# Fitting a minibinder to a zinc-finger protein

How does a small helical protein cover exposed aromatic and aliphatic side chains while also satisfying the charged and polar groups around them? A zinc-finger protein from Saccharomonospora viridis poses this problem to a 79-residue minibinder. All structures and changes in binding here are computed, not measured.

Target: MERYVWARFFWQQARDKRGVPRRHVCDTARNNNRRPETGTAFTALCSTTVTPHPDDDDTVKGTCFAPACQVCTILLARAMNWNDGELGQLVQTFHWTHADIALLATALDITRSEARRLLTAWTDAAK

Starting binder: MKKYRRVRAFFLEMAREDAENYVSKLIKENNINADPEELVDEVMEKLDKSLDEREYLDAAKIYAELRELIDEVIEKYKR

The two are predicted to dock like this:
Amino acid sequence: MERYVWARFFWQQARDKRGVPRRHVCDTARNNNRRPETGTAFTALCSTTVTPHPDDDDTVKGTCFAPACQVCTILLARAMNWNDGELGQLVQTFHWTHADIALLATALDITRSEARRLLTAWTDAAK
Amino acid sequence: MKKYRRVRAFFLEMAREDAENYVSKLIKENNINADPEELVDEVMEKLDKSLDEREYLDAAKIYAELRELIDEVIEKYKR
């Protein structure tokens, strides 16, 4: 299972339409079985359409170290069959703004209230 | 930080993949005569120790620290 996940899901630093860089997850099964390429948009696990930029791989400028997209991180762990307690522990490593909760809701195609309840349920399971 | 073992392993594995990629590139760009795996191991040992010293895990800070540790290790070997 985990070996299959590593063959399918790839981390890729990429930028949204506002130019904000984050390390997103590409599901290659939804990207014509291909890894992301510079200059080519893909839809991340978080549902955001993002495009890798040359600066996203530039070690000299150091612009290749953007933080991970927290919604992509949670959804990848879920795809790896993490249980609710483990997901709750992971959720607690992030700070969740209103915008983050809205993005999670969009990615899961649920309401913001449902996303808040899900986060609470995971956190409660992490005891 | 001993609890959260799976979360910690997850972030360390992700960080190691990034470190392997970027250390390899920096070794070439700076013409460093060193084994990439040894430098990655040094970076990861320092990161692992830093995480053990924390009471909580902050994912955003892990990535900032990884960058600093990679730069520190690379600078040590430039001469």
């Amino acid at each position: 299972m985990e070996r299959y996940v590593w063959a399918r899901f790839f981390w890729q630093q990429a930028r949204d339409k506002r130019g904000v860089p984050r390390r997103h997850v590409c599901d290659t099964a939804r990207n014509n079985n291909r890894r992301p390429e510079t200059g080519t948009a893909f839809t991340a696990l978080c549902s955001t359409t993002v495009t890798p930029h040359p600066d996203d791989d530039d070690t000299v400028k150091g612009t290749c170290f953007a933080p991970a997209c927290q919604v992509c991180t949670i959804l990848l762990a879920r795809a790896m069959n993490w249980n609710d307690g483990e997901l709750g522990q992971l959720v607690q490593t992030f700070h969740w703004t209103h915008a983050d909760i809205a993005l999670l809701a969009t990615a899961l195609d649920i309401t913001r209230s449902e996303a808040r309840r899900l986060l609470t349920a995971w956190t409660d399971a992490a005891k | 930080m001993k609890k959260y073992r799976r979360v910690r392993a997850f972030f360390l594995e992700m960080a190691r993949e990034d470190a392997e990629n970027y250390v390899s590139k920096l070794i070439k760009e700076n013409n460093i005569n060193a084994d990439p795996e040894e430098l990655v191991d040094e970076v990861m040992e320092k990161l692992d120790k830093s995480l053990d010293e924390r009471e909580y895990l902050d994912a955003a800070k892990i990535y900032a620290e990884l960058r600093e540790l990679i730069d520190e290790v690379i600078e040590k070997y430039k001469r």

The binder meets the target mainly through helices 1 and 3. Each round mutates the baseline, the best binder so far.

## The outer surface and helix 1

Problem 1: What would you expect N30Y with D48R to do to binding, if anything?

Solution: Probably strengthen it, and both mutations join the baseline. Neither position touches the target steadily before or after, so the contacts do not explain the gain.

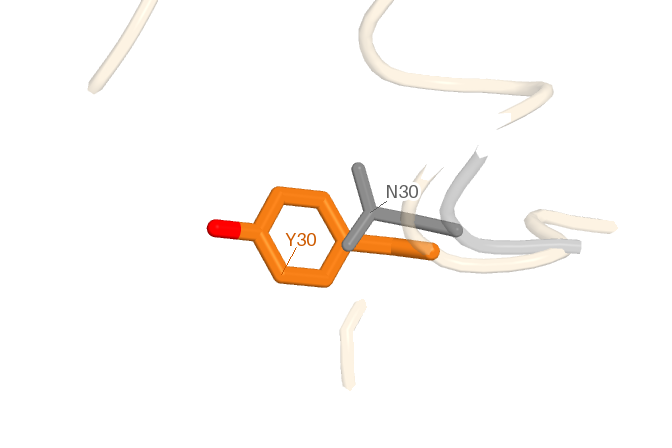
N30Y, with the old side chain gray and the new one orange; target residues, blue in other close-ups, are too distant to appear. The close-ups each come from a single predicted structure, whose polar contacts are dashed; the text follows the consensus of the predictions, so the two can differ.

Problem 2: Would R6N hurt the binder's grip?

Solution: Yes, predicted binding falls sharply, and the baseline stands. Binder Arg6 lies against target Trp82 and forms a salt bridge with Glu86. Asparagine keeps neither contact, probably because it is short and neutral.

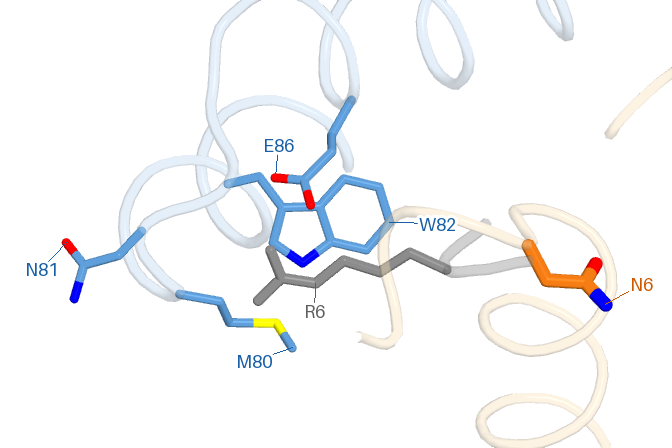
R6N beside target Trp82 and Glu86.

Problem 3: Does V7I strengthen or weaken the complex?

Solution: It weakens the modelled complex, so Val7 stays. Both side chains touch target Trp82, Gln89 and Leu90, but binder Tyr4 and Phe11 now lose target Gln89 and Thr93, respectively. The extra carbon may crowd a snug site.

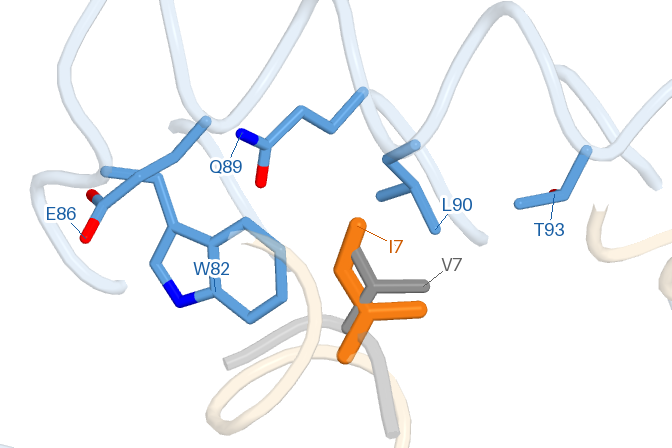
V7I among target Trp82, Gln89 and Leu90.

Problem 4: If the baseline acquires V7L, which way does binding move?

Solution: Downward, most likely, so Val7 stays again. Leucine keeps valine's partners and also reaches target Thr93. Both larger side chains fare worse, suggesting that fit matters more here than added contact.

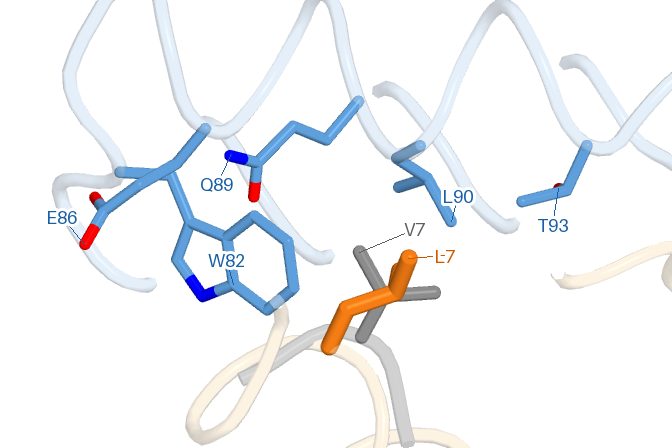
V7L among target Trp82, Gln89, Leu90 and Thr93.

Problem 5: What effect, if any, would you expect from M14I?

Solution: Stronger predicted binding, and Ile14 is carried forward. Like methionine, it rests on target Trp11, while binder Phe10 gains target Leu90 and binder Phe11 gains target Phe94. The stiffer, branched side chain may seat the helix better.

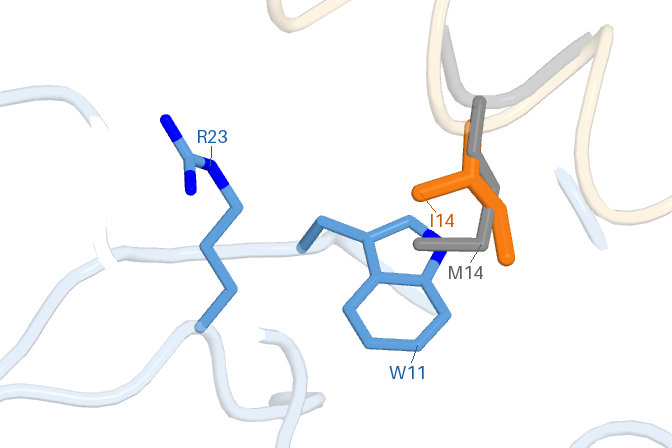
M14I near target Trp11 and Arg23.

## The polar rim

Problem 6: Would L57K loosen the binder's hold?

Solution: Yes, it is predicted to, so Leu57 stays. This loop residue grazes target Gln92 and Thr93, whereas lysine grazes only Thr93. Losses elsewhere, including binder Arg6's salt bridge to target Glu2, suggest an indirect effect.

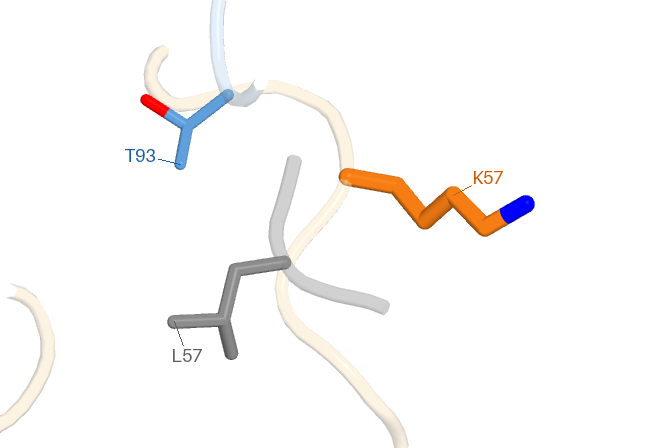
L57K beside target Thr93.

Problem 7: Does R6F with D18N strengthen or weaken the complex?

Solution: The pair greatly weakens predicted binding and is dropped. In the baseline, Arg6 forms salt bridges with target Glu2 and Glu86, and Asp18 with target Arg23. The variant has no reliable modelled placement. Removing the charges may be responsible, but neither mutation can be blamed alone.

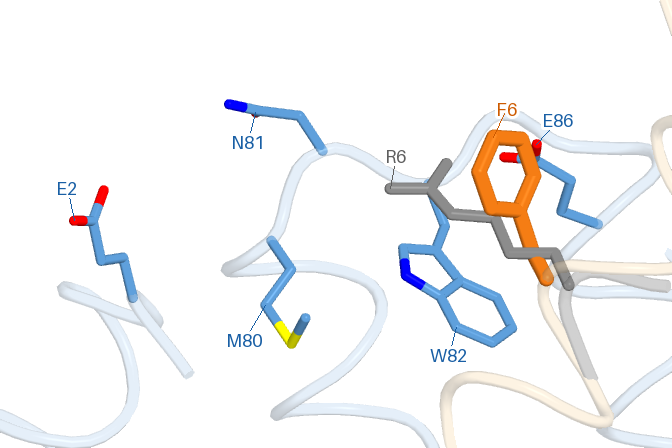
R6F near target Glu2, Trp82 and Glu86.

Problem 8: Suppose the baseline takes on E29L: where does binding go?

Solution: Steeply downward in the prediction, so the baseline stands. Binder Glu29 hydrogen-bonds to target Thr59, which leucine's side chain cannot do. That is a plausible cause, though the variant's position on the target is too uncertain to inspect.

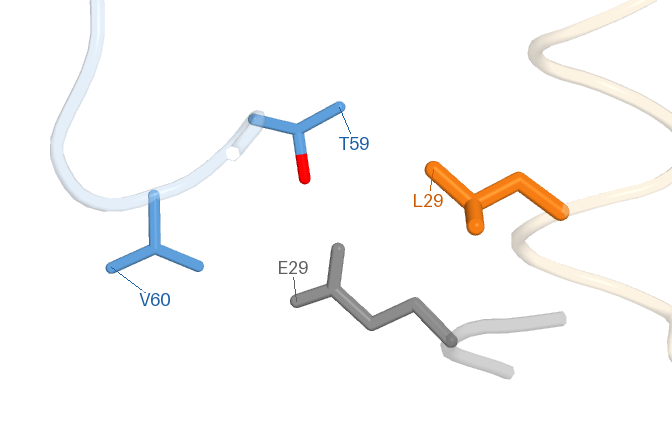
E29L laid onto the earlier design's pose, near target Thr59 and Val60.

Problem 9: What would you expect E13V to do to binding?

Solution: Probably weaken it, so Glu13 stays. Valine still touches target Trp6 but loses glutamate's hydrogen bond to it. Binder Phe11 and Asp18 also lose target Phe94 and Phe65, respectively, so the cost may be spread across the interface.

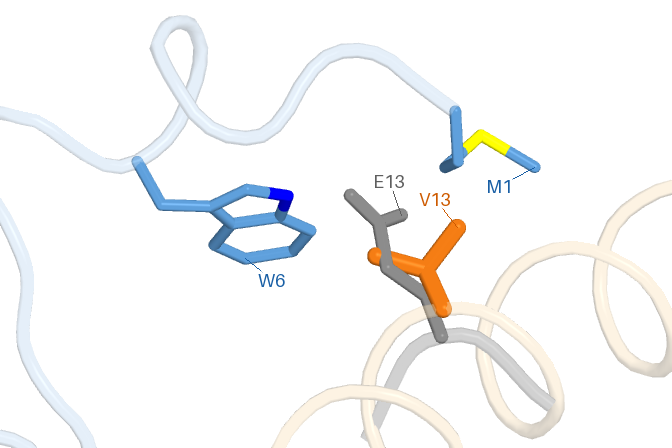
E13V beside target Met1 and Trp6.

Problem 10: Would E29N hurt the binder's grip?

Solution: No, the predicted grip improves, and Asn29 enters the baseline. It keeps the hydrogen bond to target Thr59. Binder Tyr63 gains contact with target Phe65 and a hydrogen bond to the Ala66 backbone, although binder Glu13 loses its bond to Trp6. A shorter polar side chain may let the binder settle more favorably.

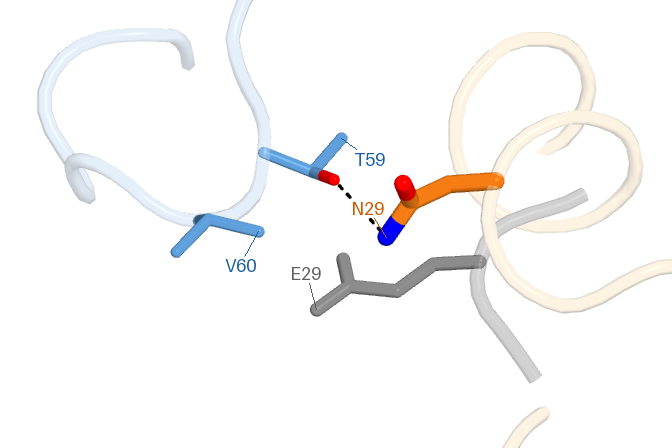
E29N near target Thr59 and Val60.

## Helix 3 and the binder's N-terminal stretch

Problem 11: Does Y63R strengthen or weaken the complex?

Solution: It weakens the computed complex severely and is discarded. No dependable binding arrangement emerges. Binder Tyr63 lies against target Phe65, Ala66 and Pro67, a surface that probably suits a ring better than a flexible, charged chain.

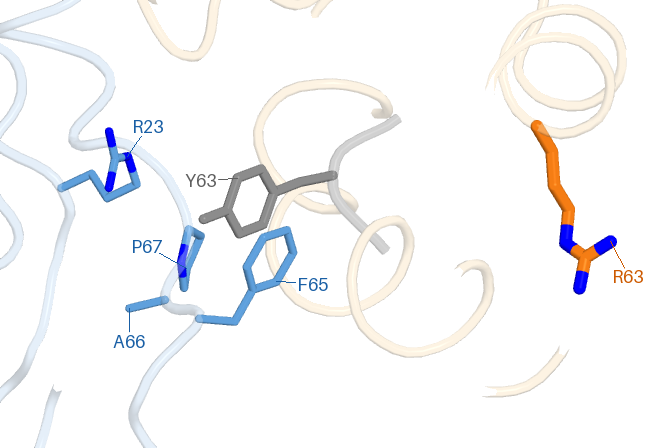
Y63R laid onto the earlier design's pose, near target Arg23, Phe65, Ala66 and Pro67.

Problem 12: If the baseline acquires Y4K and I14T, which way does binding move?

Solution: Downward, most likely, and neither is kept. Binder Tyr4 touches target Gln89 and hydrogen-bonds to Gln92, while lysine only brushes Gln89. Binder Thr14 still meets target Trp11, but offers less nonpolar surface than isoleucine. Either mutation could contribute.

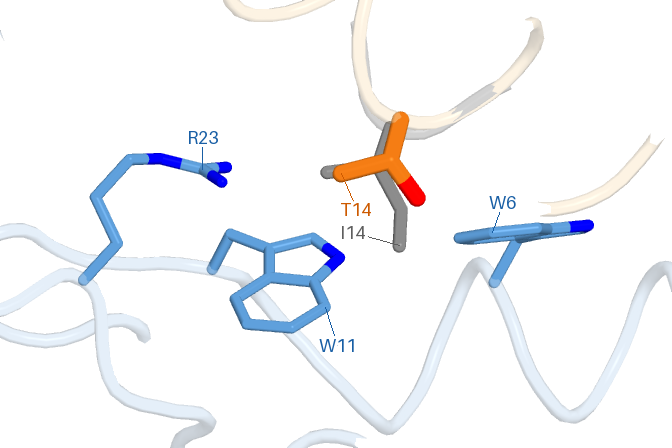
I14T near target Trp6, Trp11 and Arg23.

Problem 13: What, if anything, should Y63H do to binding?

Solution: Probably strengthen it, and His63 joins the baseline. It keeps contact with target Phe65 and Pro67, while its hydrogen bond moves from the backbone of Ala66 to that of Phe65. The smaller polar ring may fit this loop more comfortably.

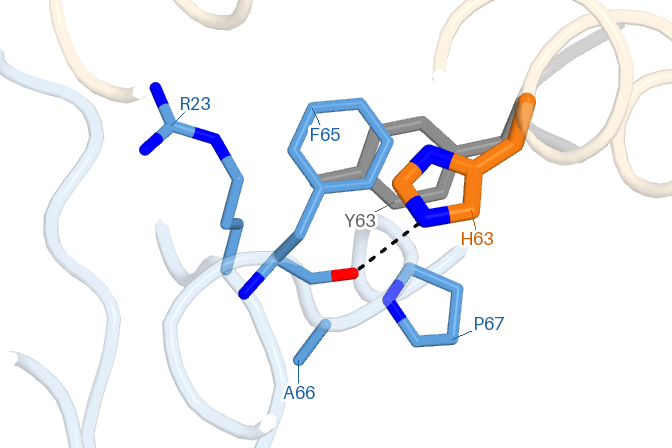
Y63H beside target Phe65, Ala66 and Pro67.

Problem 14: Would R6K loosen the binder's hold?

Solution: No, predicted binding holds about steady, and the baseline keeps Arg6. Lysine preserves both the contact with target Trp82 and the salt bridge to Glu86, suggesting that length and positive charge are what count.

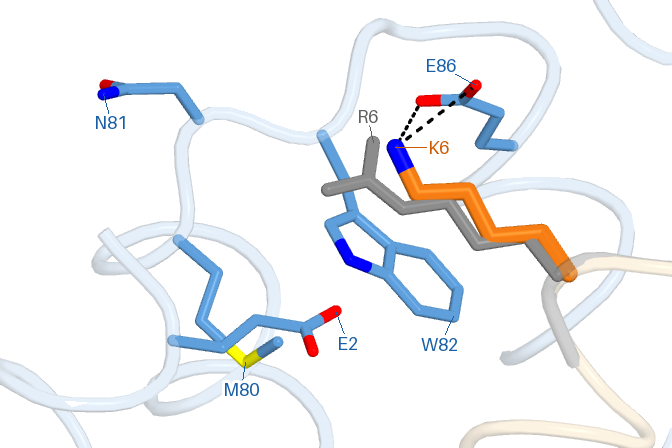
R6K beside target Trp82 and Glu86.

Problem 15: Does D18I with L66H strengthen or weaken the complex?

Solution: Neither, by prediction, so the baseline stands. Binder Ile18 still touches target Arg23 and Phe65 but gives up the salt bridge, and binder His66 meets Phe65 as leucine does. The bridge may be dispensable, or the mutations may offset each other.

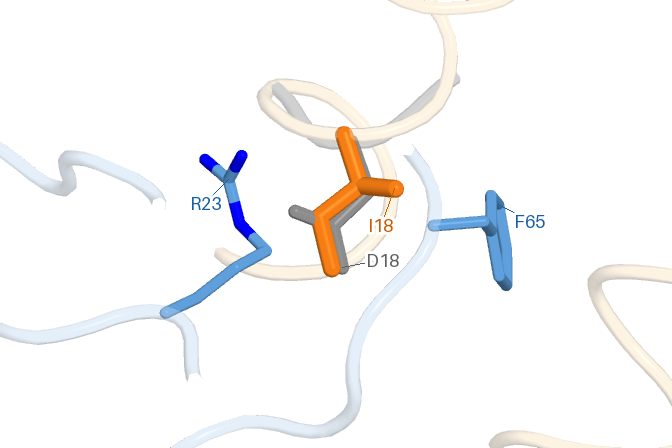
D18I beside target Arg23 and Phe65.

Problem 16: Suppose the baseline takes on Y4V: where does binding go?

Solution: Downward, most likely, so Tyr4 stays. Valine scarcely reaches target Gln89, where tyrosine rests, and binder Glu17 loses target Trp11. This loop position seems to benefit from a broad ring.

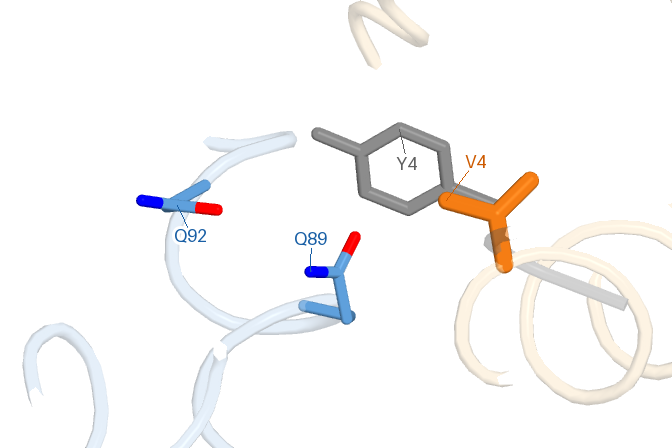
Y4V near target Gln89 and Gln92.

## The whole interface

The best design comes from round 13 and carries M14I, E29N, N30Y, D48R and Y63H. It is predicted to bind far better than the starting binder, with a confidently modelled interface.

Final binder: MKKYRRVRAFFLEIAREDAENYVSKLIKNYNINADPEELVDEVMEKLRKSLDEREYLDAAKIHAELRELIDEVIEKYKR

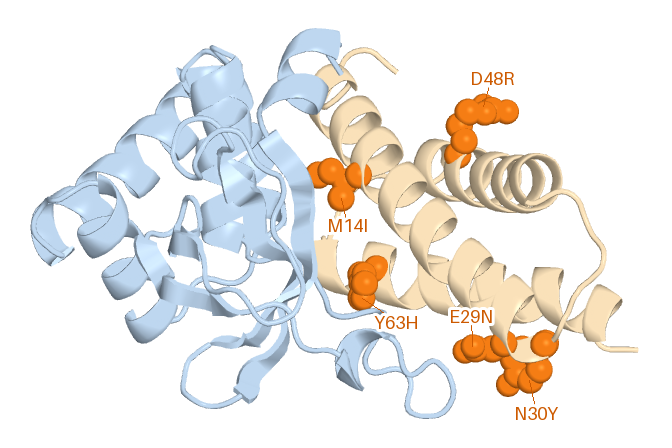
The final complex, with the target pale blue, the binder pale orange and side chains that differ from the start as orange spheres.

The predictions favor a nonpolar face on binder helix 1. Val7, Phe10 and Phe11 cover the target's patch around Trp82, Leu90 and Phe94, while Ile14 meets target Trp11. Binder Tyr22 and Ile70 lie against target Phe65, and binder Ala59 makes a backbone hydrogen bond with target Thr93, though these three, like Phe10 and Phe11, go untested.

Around that face, the predictions favor tyrosine at binder position 4, a long positive side chain at 6, a short hydrogen-bonding one at 29 and a compact polar ring at 63. They disfavor enlarging Val7, or placing valine at 13 or lysine at 57. The single mutations most worth avoiding, by predicted cost, put asparagine at 6, leucine at 29 or arginine at 63.